# Fitting a minibinder to a bacterial VRR-NUC domain

A phenylalanine on a β-strand anchored the site on the target, a bacterial VRR-NUC domain-containing protein. A 64-residue minibinder met its ring with both a strand and a helix.

Target sequence: MNDMAHLDSLTSGDLHEEPIFLVRGPTAIPKSPEIVRQQQFRNLMRAAAPSVMVFANANAGKRNPLLARKEGIRGGVFDMTVAWSERCIAFVEMKGFDKRGHAGELQQNQIDWGNSMHRLGFPVACFFDPVEAIDWLREVGCPIRNMR

Starting binder: MSDDDEPLVFEGEDPETGEEVTVEATIRDGRVTFRLSNPADADFRRRFRPVLRALARLLRRLAR

Here is the predicted structure of the unmutated complex.
């Protein structure tokens, strides 16, 4: 039990899948960090989507029961879970730029995790732009108000 | 010292009030139970019961 996270990391395969979920490229101006873009996304959802919960995975970096024993995937859980009705959950990863101005990249464990959720039928996507994430969530049925 | 099931923790904000909400989920024998950071807030549970059911359904699917 104590080494489940360690065991999962040891079972990473030699074959590297590509994302089978939507990935939008970086937006460079301004080159804001991931945490800023995440907060912008949360602020927009709070203002425009009062019936939608946006959750952060507080177990990041710890043993995560969602991944540990069934999928063999560790540490790749997307940062945000968006839920709005009994059968509607979407997973969103937000990326930004580091201190050197380099665009963040999906790590292989995030690709593996996102692909697993996509295969299960959940909407899954990765964005740099919070507005693009909002537009995509509307397309998959998330009840986000038109903010006039 | 416990290495048993640690709850899965979802952190969010109540979009109506802006207050932080922590949802702790425990899975045992196919049953999902939730603890919320404000257990006296029946209004939040009522408004977001469908969301809690969605999380329970997700967790049961992933535990299989």
């Amino acid at each position: 039990m104590n080494d489940m996270a360690h065991l999962d990391s040891l079972t990473s395969g030699d074959l590297h899948e590509e994302p089978i979920f939507l990935v939008r490229g970086p937006t460079a101006i301004p080159k804001s960090p991931e945490i800023v873009r995440q907060q912008q996304f949360r602020n927009l959802m709070r203002a425009a989507a009062p019936s939608v919960m946006v959750f952060a995975n507080a177990n990041a970096g710890k043993r995560n029961p969602l991944l540990a024993r069934k999928e063999g995937i560790r540490g790749g859980v997307f940062d945000m879970t968006v839920a709005w009705s009994e059968r509607c959950i979407a997973f969103v990863e937000m990326k930004g730029f580091d201190k050197r101005g380099h665009a963040g990249e999906l790590q292989q464990n995030q690709i593996d995790w996102g692909n697993s959720m996509h295969r299960l039928g959940f909407p899954v996507a990765c964005f740099f732009d919070p507005v693009e994430a909002i537009d995509w969530l509307r397309e998959v049925g998330c009840p986000i108000r038109n903010m006039r | 010292m416990s290495d048993d099931d640690e709850p899965l923790v979802f952190e969010g904000e109540d979009p109506e009030t802006g207050e932080e909400v922590t949802v702790e989920a425990t899975i045992r024998d196919g049953r999902v139970t939730f603890r919320l950071s404000n257990p006296a807030d029946a209004d939040f549970r009522r408004r977001f019961r469908p969301v809690l059911r969605a999380l329970a359904r997700l967790l049961r699917r992933l535990a299989r």

Each trial changed binder residues in the best design so far, called the reference. All structures and shifts in binding were computed, and none was confirmed by measurement.

## Trial 1: Ala54Ser, Ala63Gly

Helix residue Ala54 rested against the target's Glu86 and Ile89, while Ala63 had no steady partner. Checked computationally, the pair looked like a large downgrade. Ser54 hydrogen-bonded to the target backbone at Ser85 and Arg87, but burying a hydroxyl, or loosening the helix with glycine, may have cost more.

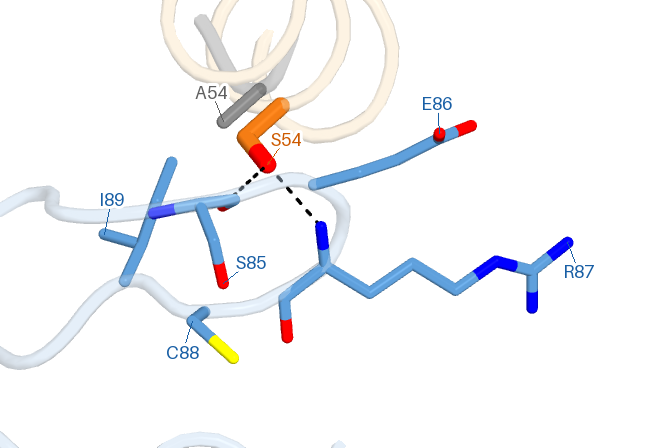
Ala54Ser, with the old side chain gray, the new one orange and target residues Ser85 through Ile89 blue. Only one of the repeated predictions is pictured each time, with dashes for its possible hydrogen bonds; the text goes by what most predictions agree on, which may be fewer bonds.

## Trial 2: Glu11Leu, Glu13Ala, Val51Ala

On the first strand, Glu11 paired with target Ala56 and Glu13 formed a salt bridge with target Arg46. Helix residue Val51 touched target Met53, Phe55, Ala83 and Trp84. Predicted affinity came out far behind the reference. No reliable pose emerged, possibly because a salt bridge and hydrophobic bulk vanished together.

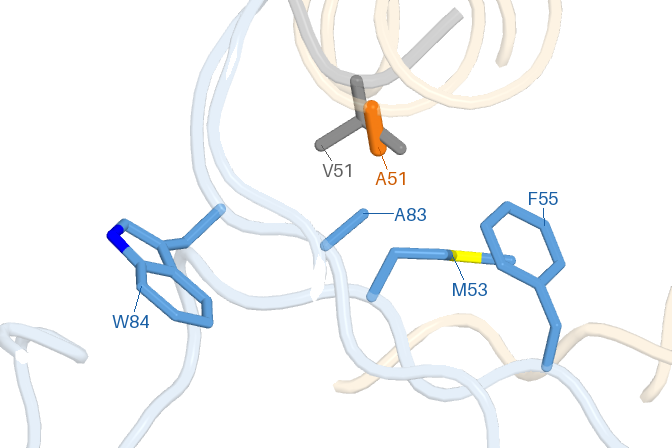
Val51Ala beside target Met53, Phe55, Ala83 and Trp84.

## Trial 3: Leu58Phe, Leu62Ala

Late in the helix, Leu58 touched target Ile89, Phe91 and Phe122, and Leu62 touched target Met117. The predicted consequence was strengthened binding, and this became the reference.

Phe58 kept those partners and added target Leu66, Trp113 and Met117, while Ala62 met target Leu66 and Met117. The broad ring probably filled this aromatic pocket better, although neither change was tested alone.

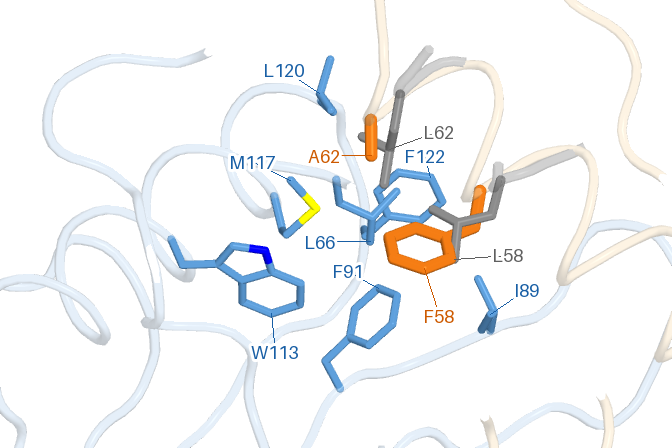
Leu58Phe and Leu62Ala among target Phe91, Trp113, Met117 and Phe122.

## Trial 4: Leu8Met, Asp43Ala, Arg53Lys

Strand residue Leu8 lay against target Pro65 and Leu66. In the helix, Asp43 had no steady partner and Arg53 formed a salt bridge with target Glu86. The variant was expected to bind about as tightly as the reference, which stayed. Met8 shifted to target Val77, and Lys53 preserved the bridge, suggesting an even trade.

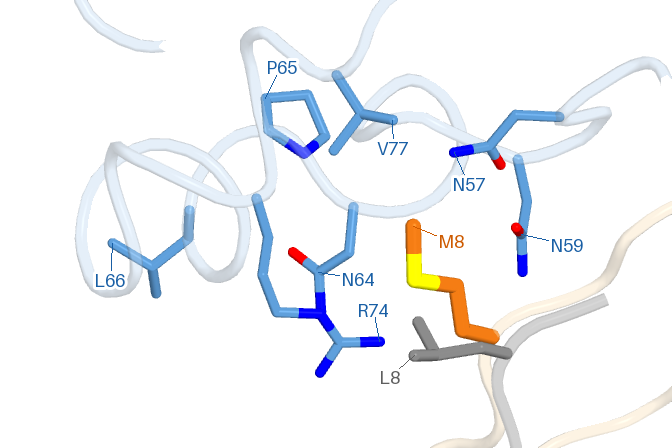
Leu8Met near target Pro65, Leu66 and Val77.

## Trial 5: Glu11Leu, Glu16Val, Phe48Leu

Glu11 paired with target Ala56 and touched target Ala58, loop residue Glu16 lacked steady contacts, and helix residue Phe48 leaned on target Met53. Recognition was predicted to improve, and all three changes were carried forward.

Both leucines retained those contacts, and Val16 grazed target Pro50. Leucine may suit the methyl group of target Ala58 better than glutamate, but the contacts did not explain the gain.

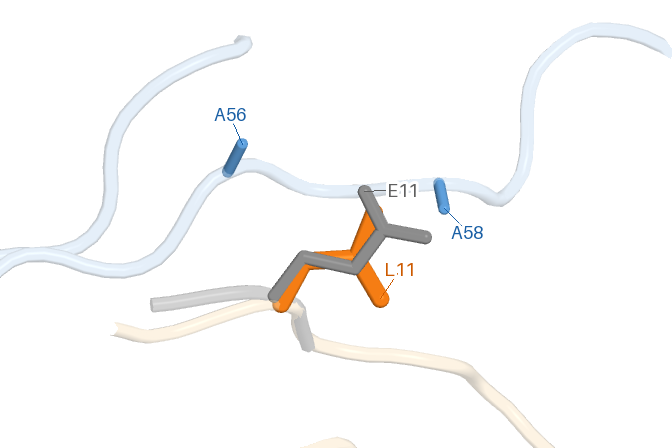
Glu11Leu beside target Ala56 and Ala58.

## Trial 6: Glu6Arg, Arg57Gln

Loop residue Glu6 formed a salt bridge with target Lys62, and helix residue Arg57 lay against target Arg87 despite their like charges. In the calculation, this looked like a severe downgrade. The binder could not be placed reliably, perhaps because Arg6 turned attraction into repulsion.

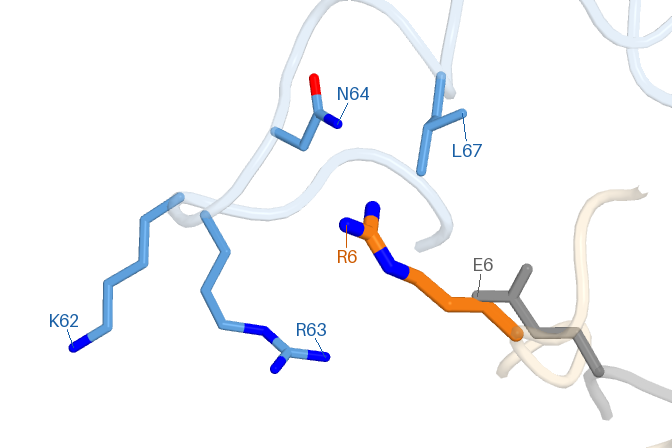
Glu6Arg near target Lys62 and Arg63.

## Trial 7: Gly12Phe, Leu48Asp, Val51Ser

Strand residue Gly12 skimmed target residues Met53 through Phe55. Leu48 and Val51 shared target Met53, with Val51 also reaching target Phe55 and Ala83. Computed affinity fell far behind the reference, with no trustworthy pose. Polar side chains probably suited this greasy patch poorly, and Phe12 may have crowded it.

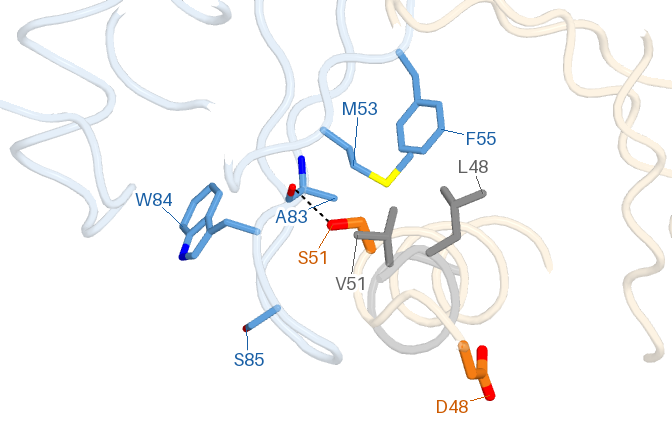
Val51Ser and Leu48Asp near target Met53, Phe55 and Ala83.

## Trial 8: Glu13Ser, Leu55Trp, Arg57Thr

Glu13 bridged to target Arg46, helix residue Leu55 sat on target Phe55, and Arg57 met target Arg87. The modelled consequence was greatly weakened binding. The pose was uncertain, but a missing charge and an oversized tryptophan were both plausible causes.

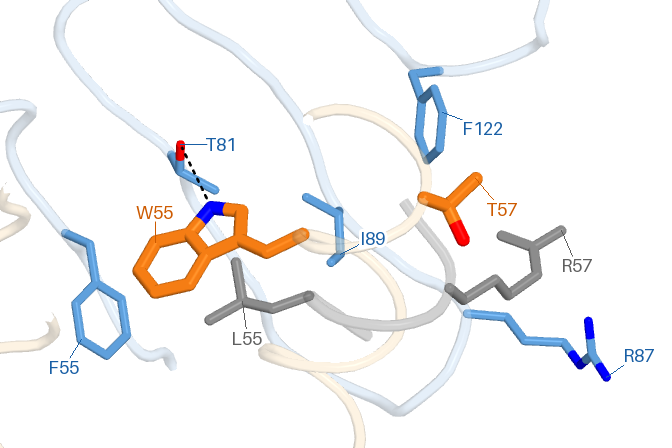
Leu55Trp and Arg57Thr near target Phe55, Arg87 and Ile89.

## Trial 9: Arg61Ala, Ala62Leu

Near the helix end, Arg61 hydrogen-bonded to the backbone of target Leu120 and touched target Phe122. Ala62 met target Leu66 and Met117. The variant was predicted to bind less tightly. Ala61 still touched Phe122, and Leu62 moved to target Leu67. Losing the hydrogen bond likely contributed.

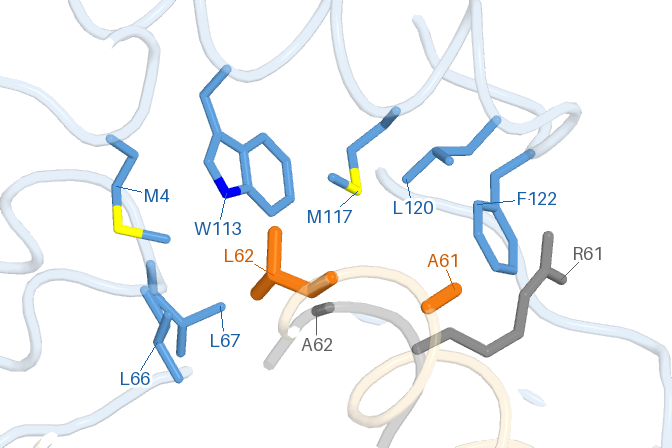
Arg61Ala and Ala62Leu near target Leu67, Met117, Leu120 and Phe122.

## Trial 10: Arg53Glu, Ala54Ser

Both helix residues touched target Glu86, and Ala54 also shared a backbone hydrogen bond with it. Recognition was expected to deteriorate sharply, and no dependable pose formed. Glu53 may have repelled that glutamate, while Ser54 had now appeared in two large losses.

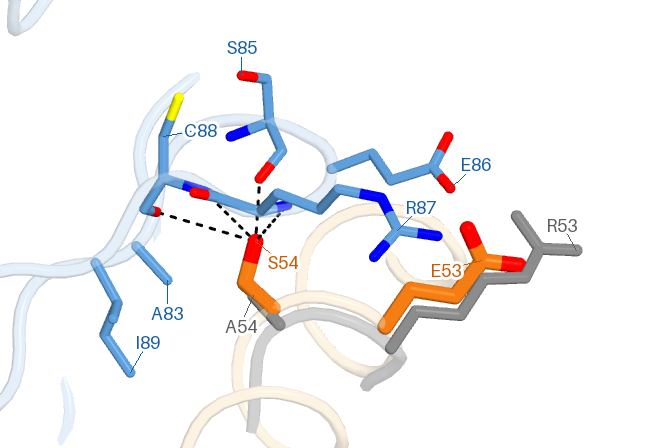
Arg53Glu and Ala54Ser beside target Ser85, Glu86 and Arg87.

## Trial 11: Asp4Val, Val9Gln, Arg57Glu

Loop residue Asp4 formed a salt bridge with target Arg63, strand residue Val9 hydrogen-bonded through its backbone to target Ala58 and Asn59, and Arg57 touched target Arg87. The computational check showed a large downgrade, with placement unresolved. The lost bridge or a less stable strand may have outweighed any attraction between Glu57 and target Arg87.

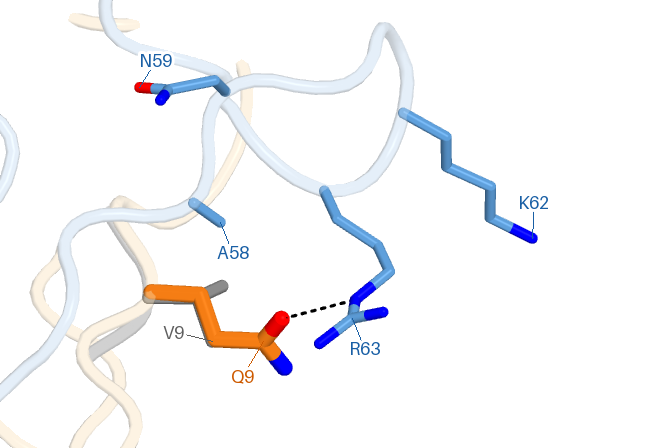
Val9Gln beside target Ala58 and Asn59.

## Trial 12: Asp3Ala, Leu8Thr, Leu55Ala

Loop residue Asp3 brushed target Arg63, Leu8 brushed target Asn59 and Pro65, and Leu55 pressed on target Phe55. Predicted affinity trailed the reference badly, and the pose was unreliable. Trimming Leu55, which had the firmest contact, was the likeliest cause.

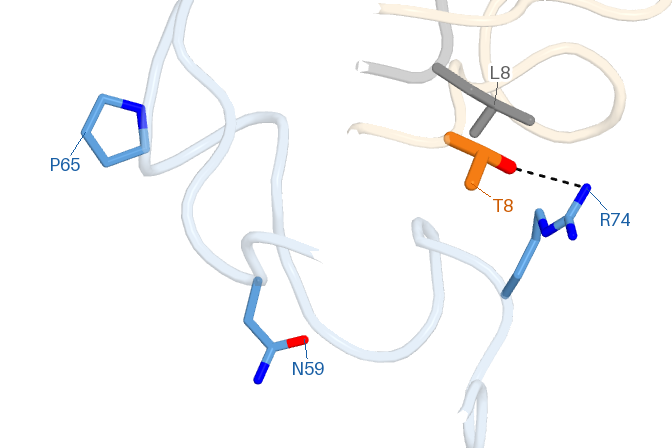
Leu8Thr near target Asn59, Pro65 and Arg74.

## Trial 13: Val9Ile, Leu11Glu, Glu13Val

Val9 and Leu11 paired with the target backbone at Ala58 and Ala56, and Glu13 bridged to target Arg46. The predicted consequence was much weaker binding. Ile9 and Glu11 maintained the pairing, but Val13 only grazed target Val54. The broken salt bridge probably mattered, as might the removal of Leu11.

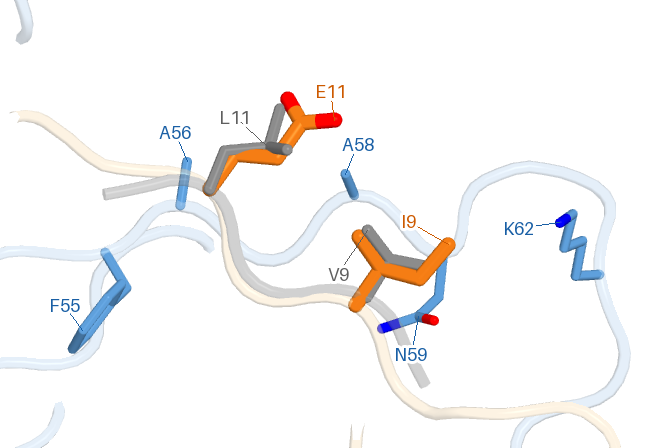
Val9Ile and Leu11Glu alongside target Ala56, Ala58 and Asn59.

## Trial 14: Leu11Glu, Phe44Trp, Phe58Leu

Leu11 lay along target Ala56 and Ala58, helix residue Phe44 touched target Met53, and Phe58 occupied the aromatic pocket. This binder was expected to bind far less tightly. No credible pose remained. Undoing two previously adopted changes may have hurt, as may the bulk of Trp44.

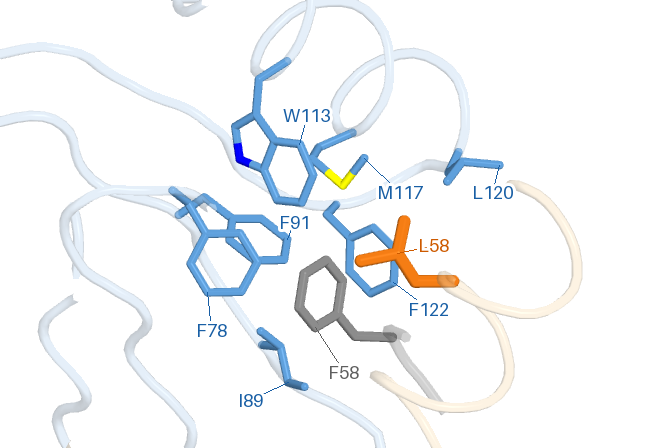
Phe58Leu among target Phe91, Trp113, Met117 and Phe122.

## Trial 15: Pro7Tyr, Leu55Ile, Arg61His

Loop residue Pro7 skimmed target Asn59 and Lys62, Leu55 sat on target Phe55, and Arg61 hydrogen-bonded to target Leu120. Recognition was predicted to deteriorate greatly.

Tyr7 spread along target Asn59 through Arg63 and added hydrogen bonds. However, Ile55 only brushed target Phe55 and Ile89, and His61 touched Leu120 without the bond. New loop contacts apparently could not compensate for a poorer helix fit.

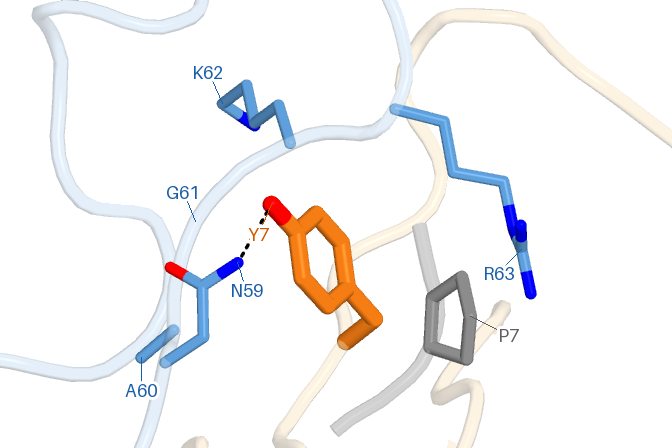
Pro7Tyr along target residues Asn59 through Arg63.

## Trial 16: Leu8Met, Val9Ile, Ile27Leu

Leu8 lightly touched target Asn59 and Pro65, Val9 paired with target Ala58, and Ile27, on the second strand, had no steady target partner. Checked computationally, this looked like an upgrade, and it became the reference.

Met8 grazed target Asn59 and Val77, and Ile9 kept valine's contacts. Nearby, binder Pro7 gained a backbone hydrogen bond to target Asn59, and binder Phe10 reached target Thr81, though Ala62 lost target Leu66. The strand may have seated better, but no single change could be credited.

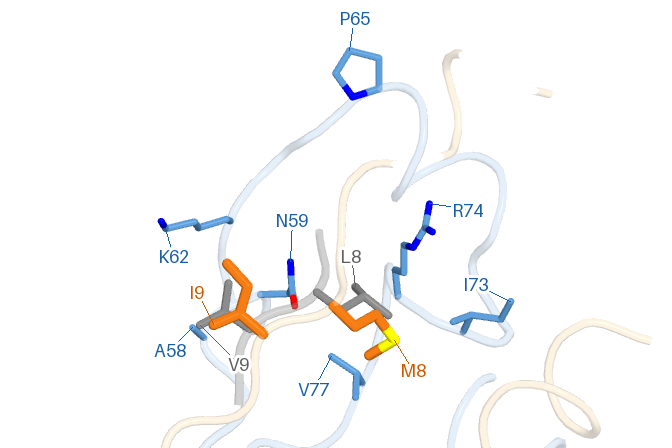
Val9Ile and Leu8Met near target Ala58, Asn59 and Val77.

## Trial 17: Ile9Phe, Val21Asn

Ile9 lay along target Ala58 and Asn59, while second-strand Val21 grazed target Met53 and Phe55. Modelled affinity came out far behind the reference, without a reliable pose. The ring may have been too bulky, or asparagine too polar for its surroundings.

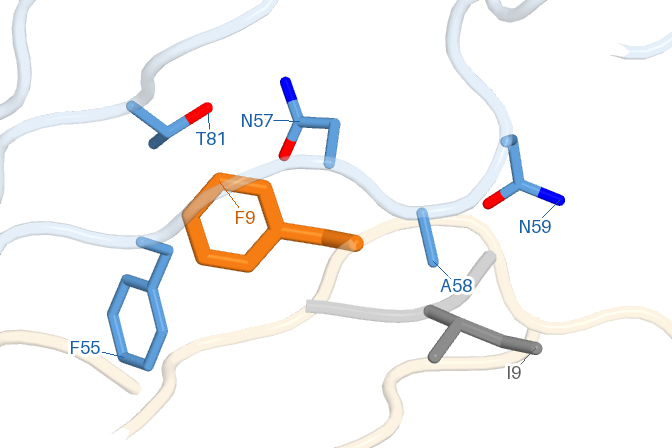
Ile9Phe, laid onto the earlier design's pose, near target Asn57, Ala58 and Asn59.

## The resulting design

The best design came from trial 16 and was predicted to bind far better than the start. It carried Leu8Met, Val9Ile, Glu11Leu, Glu16Val, Ile27Leu, Phe48Leu, Leu58Phe and Leu62Ala.

Final binder: MSDDDEPMIFLGEDPVTGEEVTVEATLRDGRVTFRLSNPADADFRRRLRPVLRALARFLRRAAR

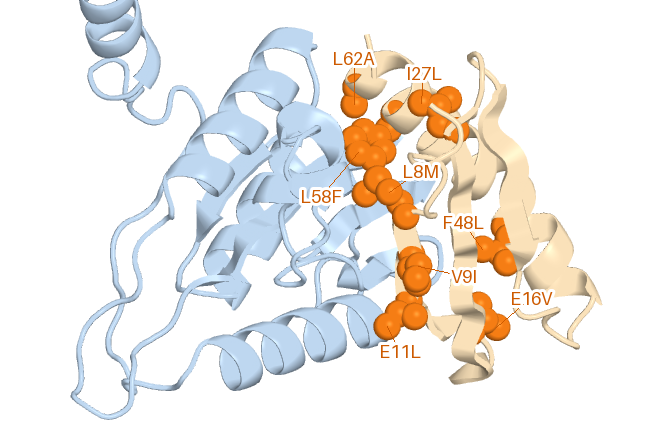
The final complex, with the target pale blue, the binder pale orange and side chains differing from the start as orange spheres.

## What this target wants from a binder

The predictions favored a binder strand paired with target Ala56 and Ala58, carrying aliphatic Ile9 and Leu11, aromatic Phe10 against target Phe55, and acidic Glu13 facing target Arg46.

On the helix, they favored hydrophobic Phe44, Leu48, Val51 and Leu55 over target Met53 and Phe55, and small Ala54 beside the target's Glu86 loop. Aromatic Phe58 suited the pocket around target Trp113, with small Ala62 nearby and long Arg61 reaching the backbone of target Leu120.

They disfavored variants that shrank Val51, reshaped Leu55, put serine at binder position 54 or glutamine or phenylalanine at 9, or placed like charges against target Lys62 or Glu86. Every replacement of Glu13, Arg61 or even the seemingly mismatched Arg57 also accompanied a predicted loss. Because changes always came in groups, each preference remained an inference.